Designing a minibinder against a DUF4443 domain-containing protein

The surface that the binder covered was mostly helical, a patch of alanines and larger nonpolar side chains interspersed with lysines. It belonged to the target, a DUF4443 domain-containing protein from Candidatus Naiadarchaeales. All structures and effects on binding described here were computed, not measured.

The target sequence, possibly one domain of the protein: MKTLSAPSFANFSDYDLVKALLLISSEPLGRNQLMKKLELTEASTRSLMKKLAAAKFVKTTTKGISLNSAGAGFVNKIKGVLSGPVQINYGNFSIAFRIVNAASMVSVGLEQRDSAIRAGAAGCLVLVYRGNRLILPGGEGMENVYIDIFNGVSQNFKLAEGDAVIVAFANAKRHAEIGAWAAAKTLLLAKNI

The starting minibinder, 63 residues long: DDDDESSEERRARFKEKAEKYFELLQEDDFEGLEEFDDLDFEDDEDLLEIFVDAAFRYYIFGV

Computed backbone of the complex, before any changes:
Amino acid sequence: MKTLSAPSFANFSDYDLVKALLLISSEPLGRNQLMKKLELTEASTRSLMKKLAAAKFVKTTTKGISLNSAGAGFVNKIKGVLSGPVQINYGNFSIAFRIVNAASMVSVGLEQRDSAIRAGAAGCLVLVYRGNRLILPGGEGMENVYIDIFNGVSQNFKLAEGDAVIVAFANAKRHAEIGAWAAAKTLLLAKNI
Amino acid sequence: DDDDESSEERRARFKEKAEKYFELLQEDDFEGLEEFDDLDFEDDEDLLEIFVDAAFRYYIFGV
């Protein structure tokens, strides 16, 4: 039952939690710095910080919050399987993640695209790296249409055999980021890590 | 000793506790988290890794 007086609208995504951890892994950040970098409201940022503390990932320092050993371990695990986010020069906003050794989990990228769109993106491509080149599975002959994506991915990632690359695009950067993350999670789940 | 459990049994029990903890956290059940009183991984690298893996599973996979 919904009250009329003060509904809580702490509206942040699981991506915001991961992004916050990645940001504070570089340096301690205070609430205002996190709020600005995450582009969240003060209320959402406070709720996010409460959840990070409850996860036992962070500690308070004189310069803001930073990672403790569990938080550092969590970030290291993410960085061991995923690179990014990286902005690609395509359309209004395009955000890419590289997922280590995930090419075998990709068919034609429909699951990833559907997940990205459900999360707010306008679209999503999945590339795989095989035989020292990027391939768009199921999209033979369409590579010239997406040449800026292919070039951007090649320029921004150190690709290895078996890698998959998610590229989500949207009219707003946040939608591209959250969409790319949603698609990347489908590959992380398929790897069962 | 009746309480004696193998290292592997201790890790399995801790893993179940860590997974339950993050399940409660994913549901924003902070009252449930406050009732949780036996989740000690300090100074134990294996338990810390299990804790981190449980968090990764529930923050990444959403299960």

In the starting model, the binder's first two helices met the target around Lys51, Ala54 and Ala55. Its third helix ran past target Ala70, Gly73 and Phe74 and reached toward Leu188 and Leu189. Each variant carried one substitution and was compared with the parent sequence, meaning the best design up to that point.

L33Y changed the binder's second helix. Of the two, the parent sequence and the variant, the better predicted binder was the parent by far. Leu33 had only grazed target Ala54, while Tyr33 made no lasting contact and the binder sat differently on the target. The lost contact hardly explained so large an effect. Perhaps the bulkier ring disturbed the binder's own packing.

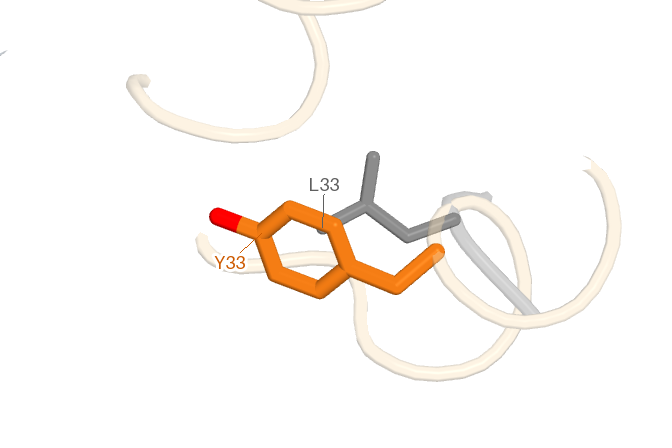
L33Y is shown with the old binder laid onto the new pose, the old side chain gray and the new one orange; target residues, blue in close-ups, are too distant to appear. In every panel, a dashed line is a polar contact in that particular model; some don't hold up in repeat predictions, and the text doesn't count them.

The L48Q variant, altered in the third helix, was predicted to engage the target about as strongly as the parent sequence did. Like the leucine, Gln48 lay against target Ser69 and Ala70, and its amide added a hydrogen bond to Ser69. Elsewhere, contacts were both gained and lost. An amide must give up bonds to water to make such a bond, which may be why nothing was gained overall. Leu48 stayed.

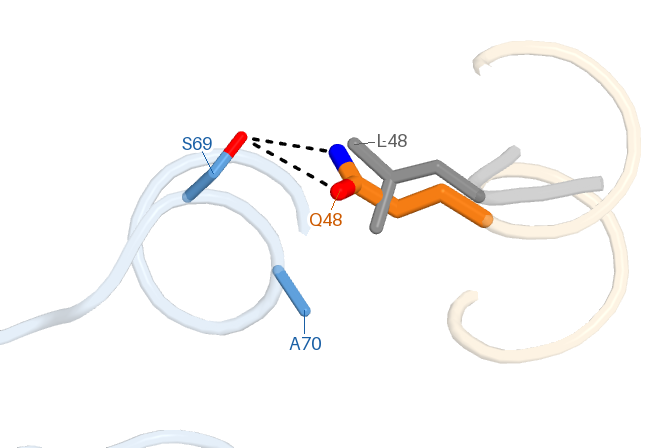
L48Q is shown with target Ser69 and Ala70.

F56R, farther along the third helix, appeared to leave predicted affinity far lower and was dropped. Phe56 had nestled among target Phe74, Lys77, Ile78 and Ile193. With arginine, the binder could not be placed reliably, so its new contacts were unknown. A positive charge probably suited neither the nonpolar surroundings nor the neighboring lysine.

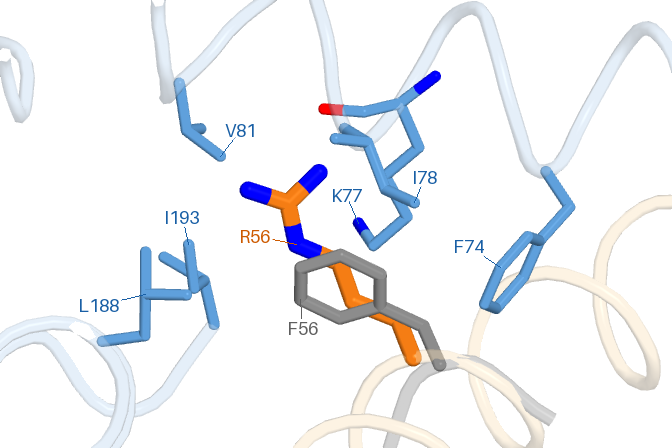
F56R is laid onto the earlier design's pose, with target Phe74, Lys77, Ile78, Val81, Leu188 and Ile193.

With Y59I, near the end of the third helix, the modelled complex was likely tighter than with the parent sequence. Tyr59 had touched target Leu17, Lys51, Ala55, Phe57 and Phe74, whereas Ile59 kept only the phenylalanines. A longer list of neighbors thus did not mean a better fit. A compact aliphatic side chain may have settled against these rings more easily, with no hydroxyl to accommodate. Y59I became part of the parent sequence.

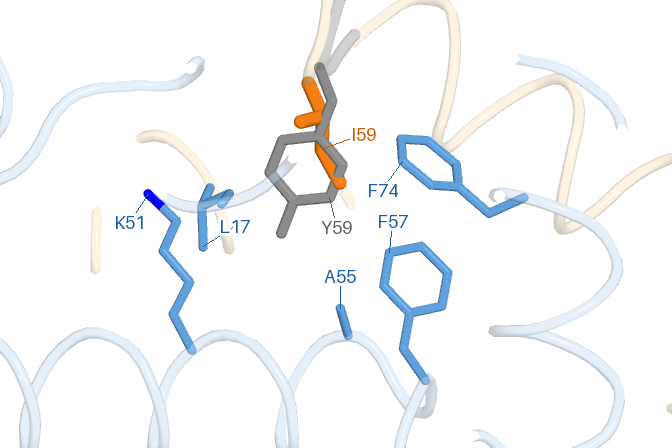
Y59I is shown with target Leu17, Lys51, Ala55, Phe57 and Phe74.

F41V fell in the loop before the third helix. Between this variant and the parent sequence, neither was the better predicted binder. Phe41 had leaned on target Lys56, and the shorter valine made no persistent contact. Binder Leu39 now met Lys56 instead, possibly making up for the loss. Phe41 was retained.

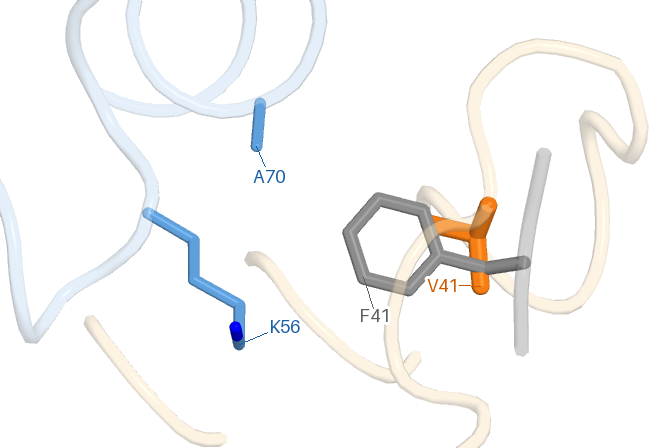
F41V is shown with target Lys56 and Ala70.

The L25Q variant, changed in the first helix, was predicted to engage the target far less strongly than the parent sequence did. Leu25 had rested on target Lys51, Ala54 and Ala55. Gln25 kept these neighbors and formed a hydrogen bond to the Lys51 backbone, while binder Tyr21 gained packing against target Ala54. Burying a polar amide against alanine methyl groups presumably cost more than these additions returned. Leu25 stayed.

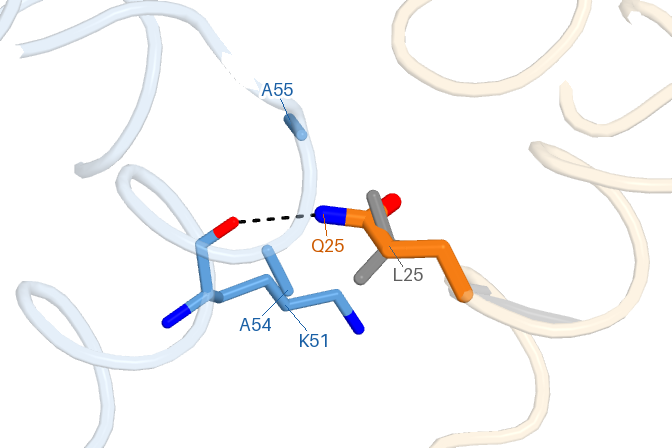
L25Q is shown with target Lys51, Ala54 and Ala55.

G62Q, in the binder's C-terminal tail, seemed to leave computed affinity about where it was. Neither glycine nor glutamine held a stable contact with the target, so the added side chain apparently had little to act on. The substitution was not carried forward.

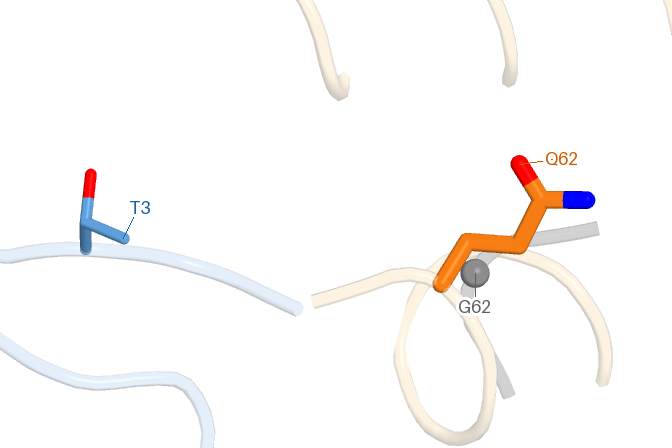
G62Q is shown with target Thr3.

The complex bearing V52L, in the middle of the third helix, was expected to be about as tight as that of the parent sequence. Val52 had covered target Ala70, Gly73 and Phe74, and leucine also reached Lys77. Binder Glu49 gained a salt bridge to that lysine, but binder Leu48 and Phe51 lost touch with target Ser69 and Ala70, respectively. These gains and losses may have cancelled, and valine remained.

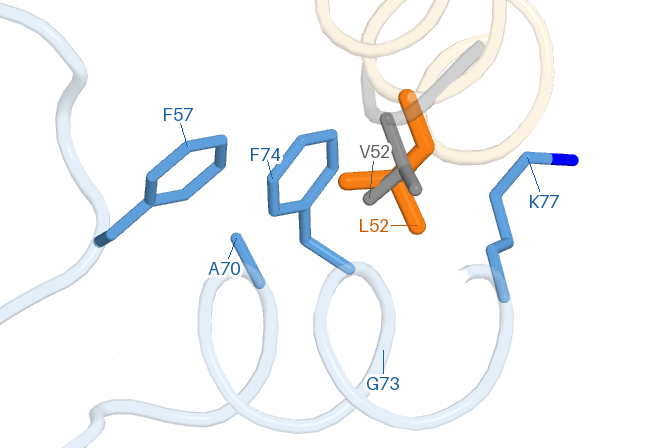
V52L is shown with target Phe57, Ala70, Gly73, Phe74 and Lys77.

V52A put a smaller residue at the same position. Of the two designs, the parent sequence was by far the better predicted binder and was kept. The variant had no dependable placement on the target. Because target Gly73 has no side chain and Ala70 only a small one, they probably left a hollow that valine or leucine could fill but alanine could not.

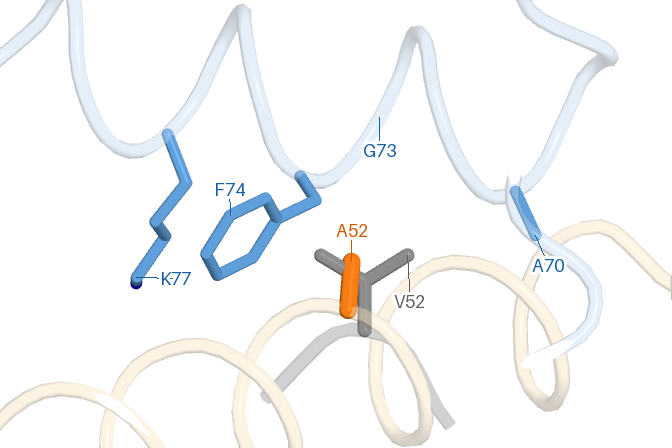
V52A is shown with target Ala70, Gly73, Phe74 and Lys77.

The I59L variant, also in the third helix, was computed to engage the target about as strongly as the parent sequence did. Leucine kept isoleucine's contact with target Phe57 but lost that with Phe74. This suggested that moderate size and aliphatic character mattered more here than where the side chain branched. Ile59 stayed.

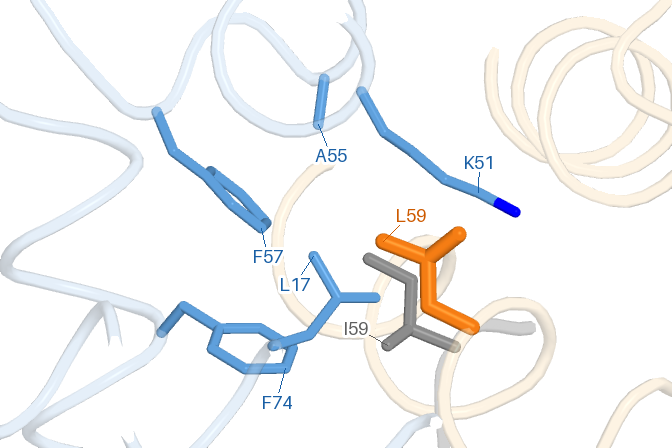
I59L is shown with target Leu17, Lys51, Ala55, Phe57 and Phe74.

F61L, at the end of the third helix, appeared to leave predicted affinity higher. Phe61 had lain against target Leu188, Leu189 and Ile193, and Leu61 kept the leucines while giving up Ile193. A smaller, more flexible side chain may have meshed with them better than a flat ring, although the contacts alone did not explain the gain. F61L joined Y59I in the parent sequence.

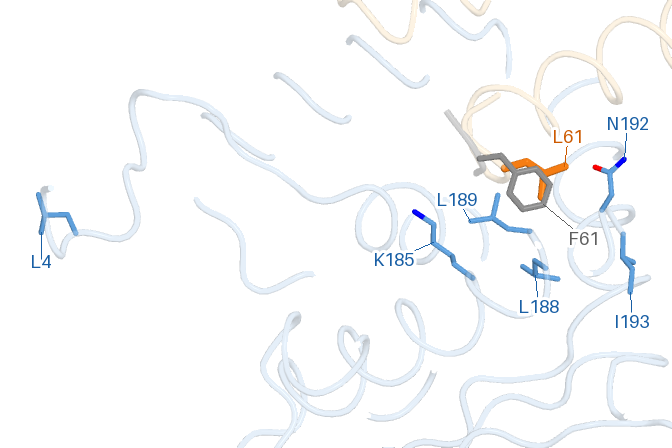
F61L is shown with target Leu4, Lys185, Leu188, Leu189, Asn192 and Ile193.

With Q26M in the first helix, the modelled complex was likely no different in strength from that of the parent sequence. Gln26 had formed a hydrogen bond to target Lys51, and methionine lay against the same residue instead. Lysine offers both a charged tip and a hydrocarbon stem, so either interaction may have served. Gln26 was retained.

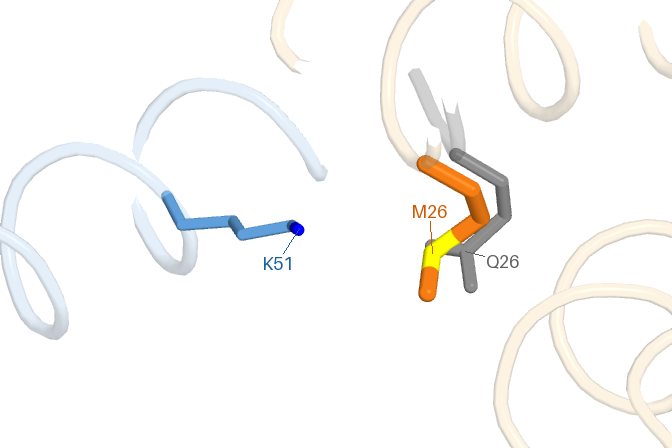
Q26M is shown with target Lys51.

F56Y added a hydroxyl to a ring on the third helix. Neither the variant nor the parent sequence emerged as the better predicted binder. Phe56 had touched target Phe74, Lys77, Ile78, Val81 and Ile193, while tyrosine kept only Lys77 and Ile78. Set beside the arginine result, this suggested that an uncharged ring mattered more than its exact neighbors. Phe56 stayed.

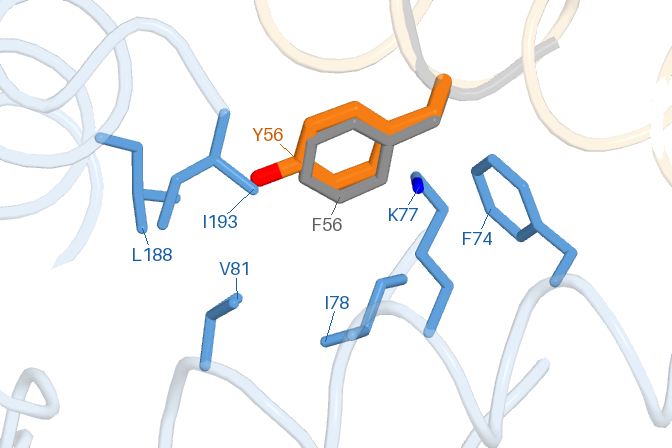
F56Y is shown with target Phe74, Lys77, Ile78, Val81, Leu188 and Ile193.

The F30Y variant, altered in the second helix, was predicted to hold the target about as strongly as the parent sequence did. Both rings rested against target Lys50 and Ala54, and the hydroxyl found no new partner on the target, perhaps because it faced water. The substitution was not kept.

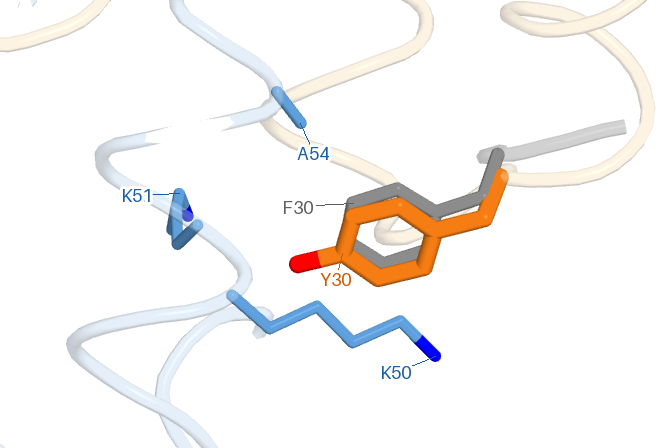
F30Y is shown with target Lys50, Lys51 and Ala54.

D3E, in the binder's N-terminal loop, seemed to leave expected affinity essentially unchanged. Neither residue made lasting contact with the target, and the negative charge was preserved, so the interface had little reason to respond. Asp3 remained.

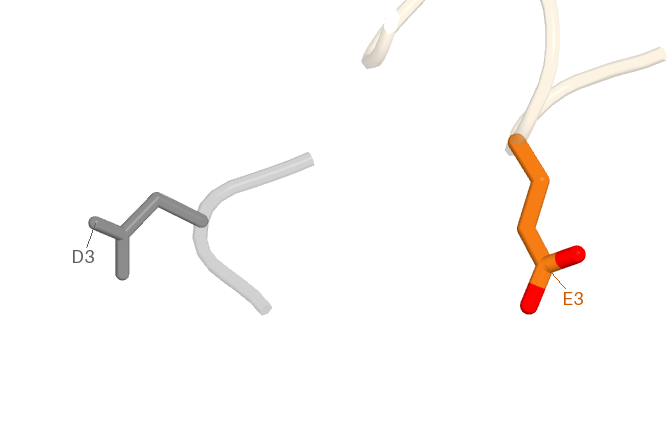
D3E is shown with the old binder laid onto the new pose and no target residue near enough to draw.

The best design overall was Y59I/F61L. It was predicted to bind far better than the starting design, and its interface was modelled with confidence.

Its sequence: DDDDESSEERRARFKEKAEKYFELLQEDDFEGLEEFDDLDFEDDEDLLEIFVDAAFRYIILGV

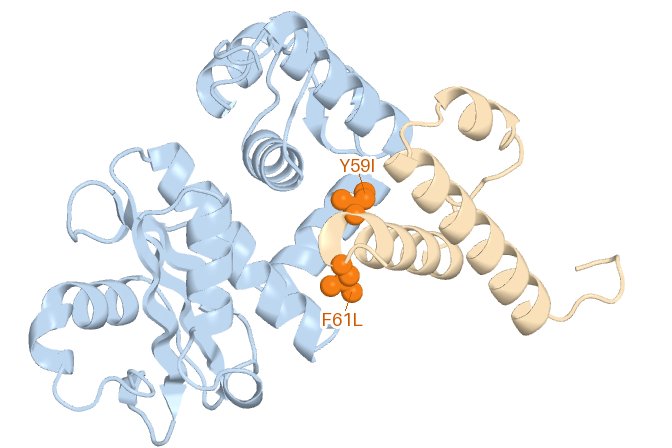
The whole final complex is shown with the target pale blue, the binder pale orange and the Y59I/F61L side chains as orange spheres.

Taken together, the predictions favored a binder with a nonpolar face of well-matched side chains. On the first helix, that meant leucine at position 25, over target Ala54 and Ala55. On the third, it meant valine or leucine at 52, over target Gly73, and phenylalanine or tyrosine at 56, beside target Ile78. Toward the end of that helix, aliphatic residues were favored over the original rings: isoleucine or leucine at 59, against target Phe57, and leucine at 61, against target Leu188 and Leu189. Around this face, binder Asp28 and Asp53 formed salt bridges to target Lys51 and Lys77, and binder Tyr21 hydrogen-bonded to the backbone of target Ala54, though no variant tested their worth.

The predictions argued against a polar amide at binder position 25, a side chain as small as alanine at 52, a positive charge at 56, and tyrosine in place of Leu33. The substitutions tried at 26, 30, 41, 48 and near the chain ends were tolerated without benefit. On this surface, the models rewarded the fit of nonpolar side chains more than added hydrogen bonds or extra contacts.